The target is an N-hydroxyarylamine O-acetyltransferase from Lachnospiraceae, possibly one domain of it: MLEESFERLNKEQCATYLKRLGLSLPDQLSSGFLDKLIQTHLYKIPFENLDLIKDHKVISTDLETVYQKIVLGNRGGYCFELNALFLGLLRGLGYTAYPIACRVLMRPGLRMPTHRASVVCLEDRKYFCDVGYGGIACIRGAVMEPGKVTETEFGDFFFERECVGWLNFWYQSQKSGQEKPVKIFMVSEIPSAPVDFAPANEAMCRQGSMFYDKLIVQKMTPYGPVSIDGSCFTIRGKEGKRVSELSSREELLKILKEEFQIEISL

The starting design is a 75-residue minibinder: MTLTEFIEEVKRIKGDKSLSRDEIKNQVIELALDFHEKEESKEDKQKALAALRRLMADYDDPDDDVMIQRLRFMI

Predicted structure:
Amino acid sequence: MLEESFERLNKEQCATYLKRLGLSLPDQLSSGFLDKLIQTHLYKIPFENLDLIKDHKVISTDLETVYQKIVLGNRGGYCFELNALFLGLLRGLGYTAYPIACRVLMRPGLRMPTHRASVVCLEDRKYFCDVGYGGIACIRGAVMEPGKVTETEFGDFFFERECVGWLNFWYQSQKSGQEKPVKIFMVSEIPSAPVDFAPANEAMCRQGSMFYDKLIVQKMTPYGPVSIDGSCFTIRGKEGKRVSELSSREELLKILKEEFQIEISL
Amino acid sequence: MTLTEFIEEVKRIKGDKSLSRDEIKNQVIELALDFHEKEESKEDKQKALAALRRLMADYDDPDDDVMIQRLRFMI
Repeated sequence: MLEESFERLNKEQCATYLKRLGLSLPDQLSSGFLDKLIQTHLYKIPFENLDLIKDHKVISTDLETVYQKIVLGNRGGYCFELNALFLGLLRGLGYTAYPIACRVLMRPGLRMPTHRASVVCLEDRKYFCDVGYGGIACIRGAVMEPGKVTETEFGDFFFERECVGWLNFWYQSQKSGQEKPVKIFMVSEIPSAPVDFAPANEAMCRQGSMFYDKLIVQKMTPYGPVSIDGSCFTIRGKEGKRVSELSSREELLKILKEEFQIEISL
Repeated sequence: MTLTEFIEEVKRIKGDKSLSRDEIKNQVIELALDFHEKEESKEDKQKALAALRRLMADYDDPDDDVMIQRLRFMI
């Protein structure tokens, strides 16, 4: 009953999604291919809350609706869309995978789980997979074993035991040499059903949520994140980081099209 | 501390020739976290974050985005 509830795309949908990512079906489902899936998704499919900003309505997490919006419609989404879709791809390709609840720890205090991610089980190991946070991201499947480090071009990620059934997920920047690690999530070791996320999805779509009135659009690039945060546009390239202020709706729509390949009426 | 005072203090810290680049970053981060913890106005916190992004544009480390995330959650 529980496993049958996990998101799964059909074969045609998986092929179209892989094409959107610029990937071919591999000879075998490996952790290496999993890493390619995560990285290319983060590079090509943005985090965005445009529908919530436009309509102020609860965002649908129905898998078919999300697939049509994001894969066919060249949109992004927020965590409950992106990670539902990505789990659908993982399971549709044949990975053993399931959804898990995450508590965001980026500020003090214990808060309800308002994030979801996926776990891939492969050769007696578990890999944490998150394409939907809209912040610093592990561009690889992160090994869910306390004391094991997953190294990336953007820093190191590792797990620490919080208590029975819960792990802390940490980020350590390799730049500056003196940065302390940061706790990003408390991550459940127990599978969730997709319906378990509905209350948090509704809460994040209501007035008072950080997503309700503030535009957030972000993608990863080989040079780091490119983002819109309210009216603040940050771009990164070979020449470094540039920050500018968006002053009009026309300018916003131009940037969405040029940098994020999103065409939308606002 | 007012939004104007916050912005001026960031500029003062960045202009302090006795501070290393890392010391400037650490002091600005601590100032920003303290401002966002104490300020009650969501509008002023949003303006402070936007100003911080512009004033610290010359700092391009991956962990800068982690700090931005923390401040965003405090709005």

The site spans strands and loops of the target. The binder's fourth helix lies across a largely nonpolar surface that includes target V104, M106, Y133, I136, Y171, V182 and M210. Its third helix and the following loop meet strands carrying target D229, C232, R236, K241, V243 and E245, while its second helix reaches a target loop at E179. Throughout, residues numbered above 100 belong to the target and the others to the binder.

All structures here are computed, and each effect reflects how a prediction model rates the interface, not a measurement.

## Trial 1: positions 22, 57 and 61

With D22->N, A57->N and D61->Q, the binder is predicted to bind far worse than the start. Before the edits, D22 in helix 2 only grazes target S176, while the loop residues A57 and D61 rest on target V243 and K175. The variant cannot be placed with confidence, so its contacts are unknown. A polar amide may suit the valine less well than alanine's methyl does, but the three edits cannot be separated. The start remains the best design so far.

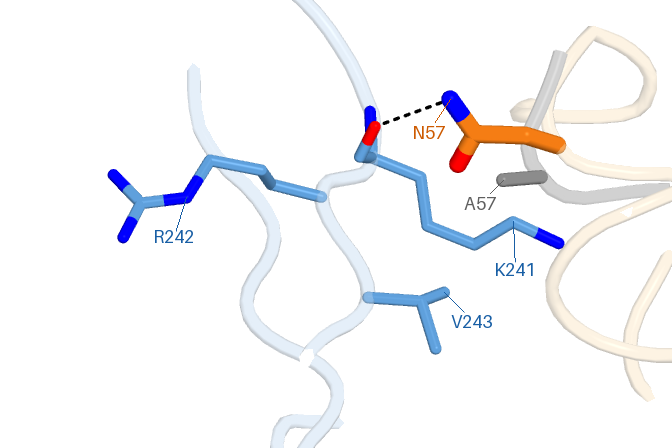
A57->N near target K241, R242 and V243, with the old side chain in gray, the new one in orange and target residues in blue. Each close-up shows one of several predicted models, with close polar atoms joined by dashes; the text counts only contacts that most of the models share.

## Trial 2: positions 60 and 72

D60->K and R72->H together have a strongly negative predicted effect. Loop residue D60 originally forms a salt bridge with target R236. R72, in helix 4, forms another with target D229 and lies against M210 and I216. No reliable pose emerges for the variant. Lysine plausibly brings repulsion near R236, and histidine lacks arginine's reach and dependable charge. Neither edit is kept.

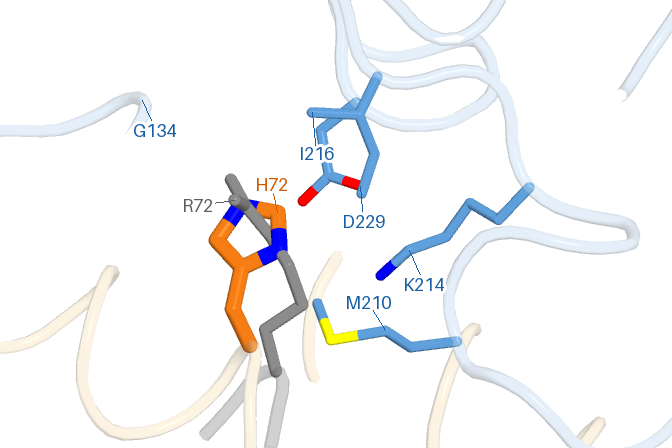
R72->H among target M210, K214, I216 and D229.

## Trial 3: positions 61, 65 and 69

The combination D61->L, D65->Y and Q69->M is predicted to bind worse. In the start, D61 touches target K175. On helix 4, D65 pairs with target R236, and Q69 hydrogen bonds to Y133 and the backbone of G134. The new arrangement is uncertain, but tyrosine has no negative charge and methionine cannot reproduce an amide's hydrogen bonds, so lost polar pairing is a likely cause. The start is retained.

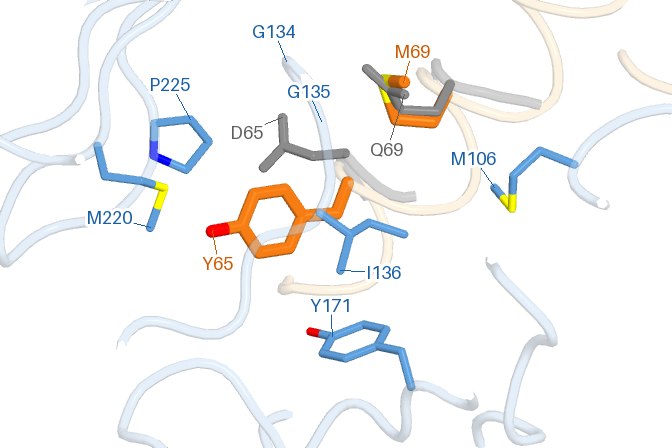
Q69->M and D65->Y, with target G134, G135, I136 and P225.

## Trial 4: position 53

R53->H, made alone, is predicted to improve binding. The arginine in helix 3 lies against target D229 and C232 and forms a salt bridge with the aspartate. Histidine keeps both neighbours and replaces the salt bridge with a hydrogen bond. A compact ring may fit here with less flexibility to give up, which suggests that a full opposite charge is not always an acid's preferred partner. This variant becomes the best design so far.

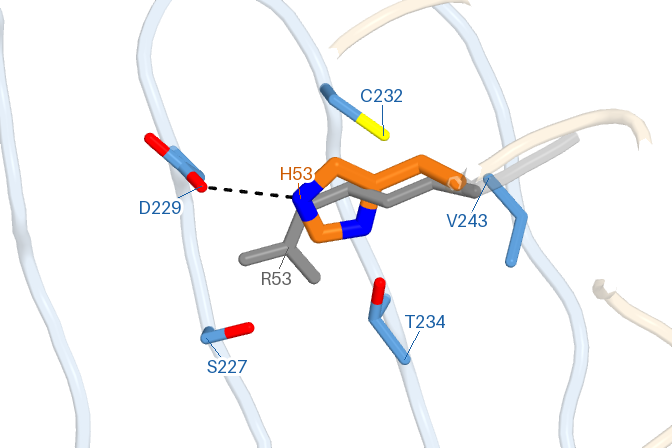
R53->H beside target D229, C232 and T234.

## Trial 5: positions 59 and 65

For Y59->W with D65->Y, the predicted effect is negative. Loop position 59 bonds to target K241 through its backbone, and tryptophan preserves that bond. Y65 gives up the salt bridge to target R236 for a hydrogen bond and spreads over I136, G224 and P225. Meanwhile binder F73 loses its packing against target M106 and R107. The added bulk may not repay the lost charge pairing and the disturbance along helix 4. Both edits are dropped.

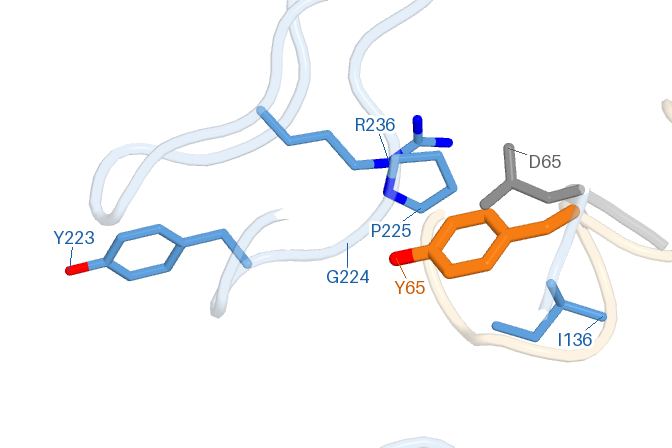
D65->Y with target I136, G224, P225 and R236.

## Trial 6: positions 42 and 53

K42->H and H53->P, both in helix 3, give a design predicted to bind much worse. K42 only brushes target G208, whereas H53 hydrogen bonds to D229 and touches C232. The model finds no dependable placement afterward. Proline is the likelier culprit, since it cannot make that bond and tends to break helices, though it is not tested alone. K42 and H53 stay.

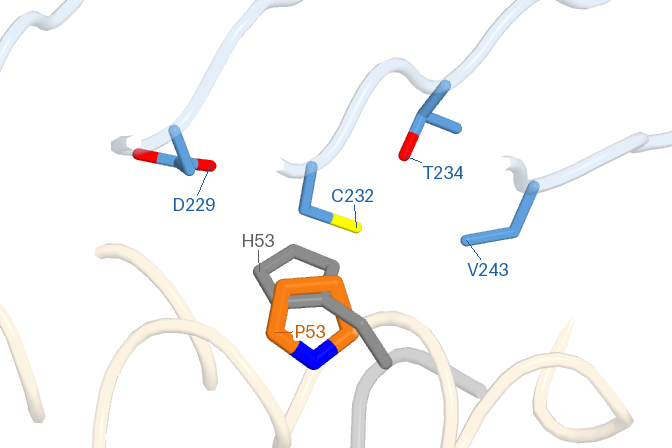
H53->P near target D229, C232, T234 and V243.

## Trial 7: positions 57 and 73

Predicted binding falls sharply with A57->L and F73->Q. A57 sits against target V243, and F73, near the end of helix 4, nestles among target V104, M106, R107, Y133 and M210. The variant's contacts cannot be trusted. Glutamine is probably a poor substitute for an aromatic ring in this greasy patch, and leucine may crowd the loop. The pair is set aside.

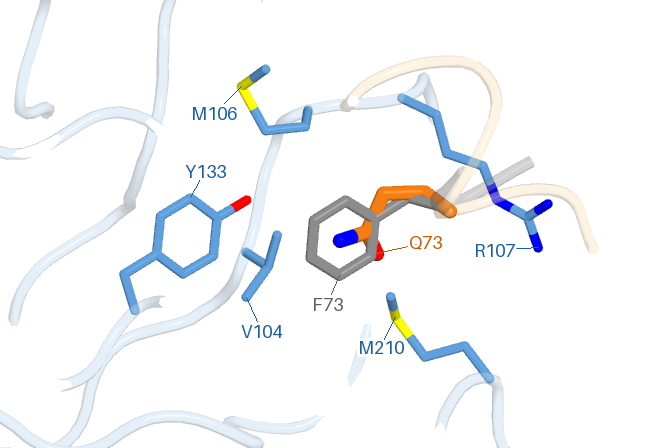
F73->Q among target V104, M106, R107, Y133 and M210.

## Trial 8: position 62

The single edit P62->F has a large negative predicted effect. P62 lies at the start of helix 4, against target I136, and the phenylalanine variant has no convincing docked position. Proline often suits a helix's first turn, so the edit may remove useful rigidity, add more bulk than fits, or both. P62 is retained.

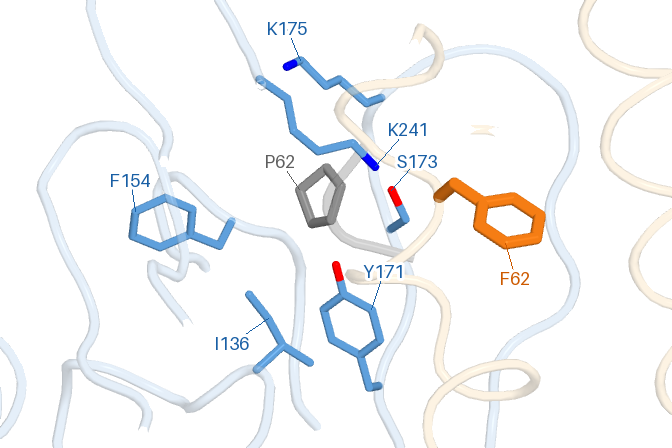
P62->F, with the variant laid onto the earlier design's pose, near target I136, F154, Y171 and K175.

## Trial 9: positions 53, 60 and 65

A variant carrying H53->W, D60->R and D65->V is predicted to bind far worse. The edits replace the histidine bonded to target D229 and both aspartates paired with target R236. How the binder would then sit is unresolved. Removing both acids and putting a positive charge near R236 is probably costly, and tryptophan may be too large at 53. None is carried forward.

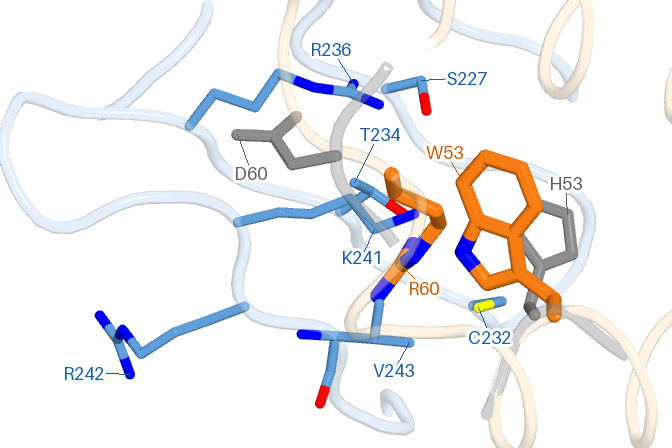
D60->R and H53->W, with the variant laid onto the earlier design's pose, beside target C232, T234, R236 and K241.

## Trial 10: positions 63 and 66

The predicted effect of D63->E with V66->A, both in helix 4, is strongly negative. E63 reaches target S173 but remains an acid close to target E179. V66 lies against target Y171 and V182, whereas alanine touches I136 instead. Elsewhere, the salt bridge from D60 to target R236 and the contact of A57 with V243 disappear, although D65 gains a bridge to K241. The smaller side chain may let the helix settle differently, at the loop's expense. Both edits are discarded.

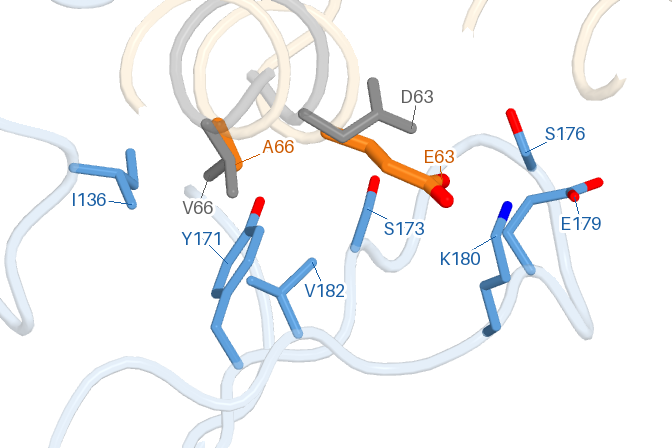
D63->E and V66->A with target I136, Y171, S173, E179 and V182.

## Trial 11: positions 22 and 70

D22->H plus R70->M is predicted to bind worse. Locally, H22 looks helpful, replacing a like-charge encounter with target E179 by a hydrogen bond and adding contact with Q178. In helix 4, however, M70 scarcely reaches target M106, on which arginine rests, and D60 again loses its salt bridge to R236. These losses may outweigh the gain. The trial 4 variant remains the best design so far.

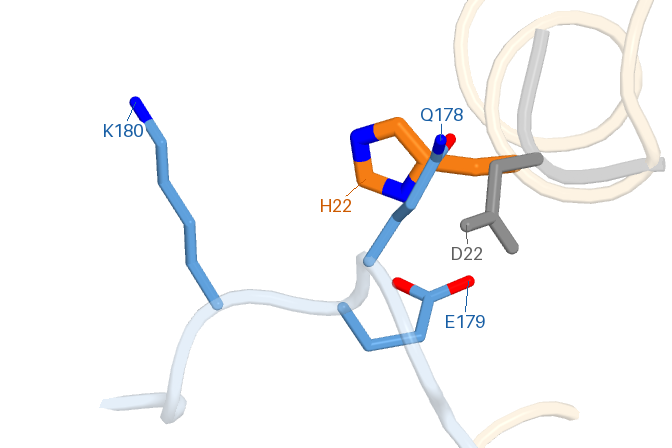
D22->H, with the old binder laid onto the new pose, near target Q178, E179 and K180.

## Trial 12: position 57

On its own, A57->T has a negative predicted effect. Alanine sits snugly against target V243, but the larger threonine only skims V243 and K241. New polar contacts elsewhere, including a salt bridge from R54 to target E245, do not rescue it. A small side chain seems to let this loop approach the target strand, a reading consistent with the asparagine and leucine variants. A57 stays.

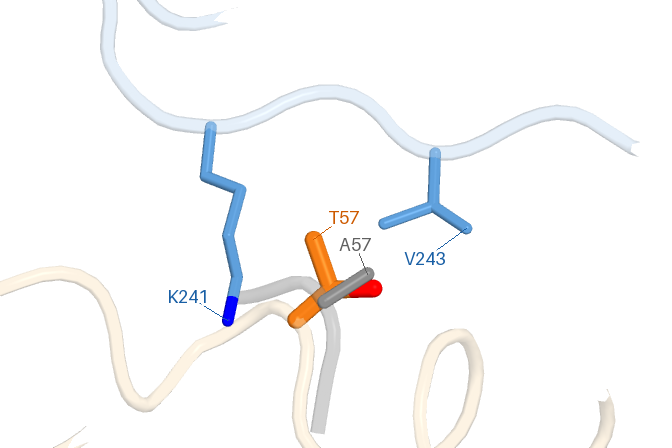
A57->T beside target K241 and V243.

## Trial 13: positions 50 and 73

With A50->K and F73->Y, the binder is predicted to bind far better. A50 in helix 3 has no consistent target contact, while lysine reaches C232 and forms a salt bridge with E245. Y73 keeps an aromatic ring against target V104, M106, R107 and M210, and its backbone hydrogen bonds to R107. Binder K25 loses its bridge to target E179. The new charge pair is an attractive explanation, but neither edit is isolated. Both join H53 in the best design so far.

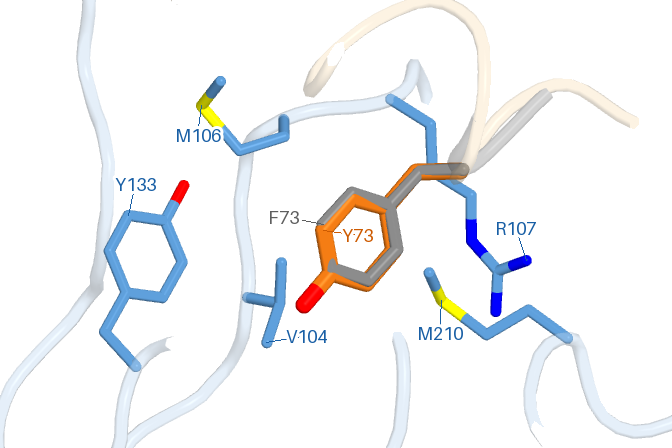
F73->Y among target V104, M106, R107, Y133 and M210.

## Trial 14: positions 54, 57 and 65

Together, R54->Y, A57->I and D65->N make predicted binding much worse. In helix 3, Y54 gains contact with target V243 where arginine only grazes E245, and I57 touches K241 as well as V243. N65, however, loses the salt bridge to target R236 and the contact with I136. The backbones of binder M56 and Y59 also lose their hydrogen bonds to target K241. The missing charge and a displaced loop could each contribute, and the edits are dropped.

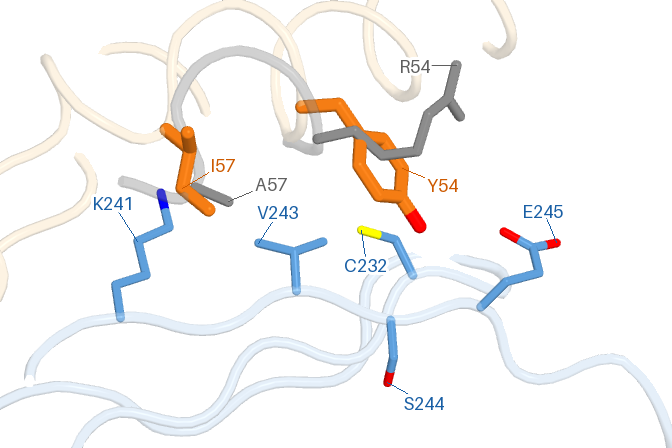
A57->I and R54->Y with target C232, K241, V243 and E245.

## Trial 15: positions 50 and 70

K50->N with R70->M has a large negative predicted effect. N50 hydrogen bonds to target S231 and E245 but lacks lysine's salt bridge and its contact with C232. M70 still rests on target M106, although Y73 no longer does. The result fits a preference for a long, positive side chain at 50, but R70->M appears in trial 11 too and may share the blame. K50 and R70 are kept.

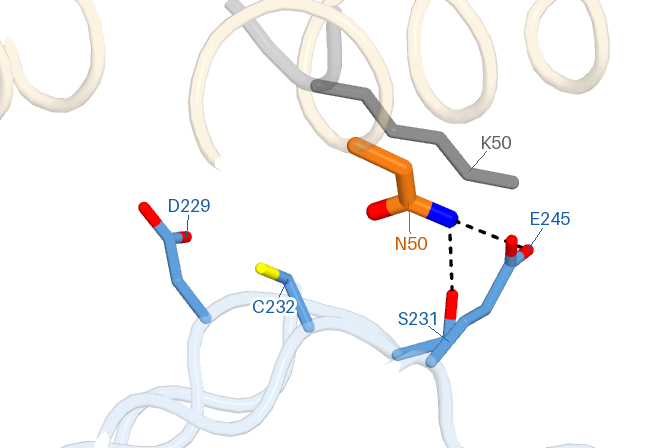
K50->N near target D229, S231, C232 and E245.

## Trial 16: positions 22, 54 and 59

The set D22->I, R54->F and Y59->Q is predicted to bind better. Where R54 hardly reaches target E245, phenylalanine lies across C232, V243, S244 and E245. I22 exchanges glancing contacts with target S176 and G177 for packing against Q178, and Q59 preserves the backbone bond to K241. K25 also regains its salt bridge with target E179. Covering the strand with a flat ring plausibly helps, as may removing an acid near E179, but the credit cannot be divided. All three edits are kept.

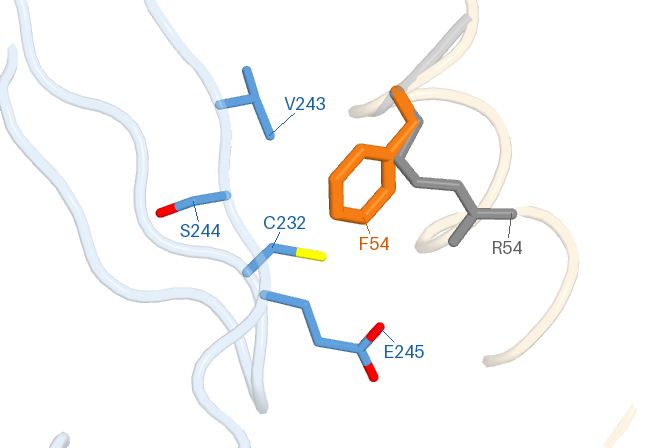
R54->F with target C232, V243, S244 and E245.

## What the target favors

The best design overall carries D22->I, A50->K, R53->H, R54->F, Y59->Q and F73->Y, and is predicted to bind far better than the start: MTLTEFIEEVKRIKGDKSLSRIEIKNQVIELALDFHEKEESKEDKQKALKALHFLMADQDDPDDDVMIQRLRYMI

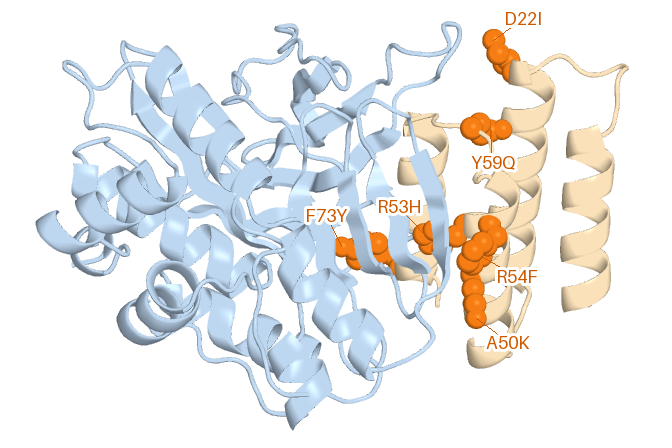
The whole final complex, with the target in pale blue, the binder in pale orange and side chains that differ from the start as orange spheres.

On helix 4, the predictions favor an aromatic ring at 73 for the patch around target M106 and M210, valine at 66 against Y171 and V182, and proline at 62. They also favor matched charges: acids at binder 60 and 65 for target R236, arginine at 72 for D229, and lysine at 50 for E245. Q69 and R70, against target Y133 and M106, appear worth keeping.

Along the target's strands, the favored design has histidine at 53 beside D229, phenylalanine at 54 over C232 and V243, and a small alanine at 57. Position 59 bonds through its backbone and seems more tolerant, while isoleucine serves at 22.

The predictions discourage enlarging 57, placing a bulky ring at 62, putting proline at 53, shrinking 66, removing the ring at 73, and neutralizing or reversing the paired charges. Only the preferences for H53, A57 and P62 rest on single edits; the others are inferred from edits made together.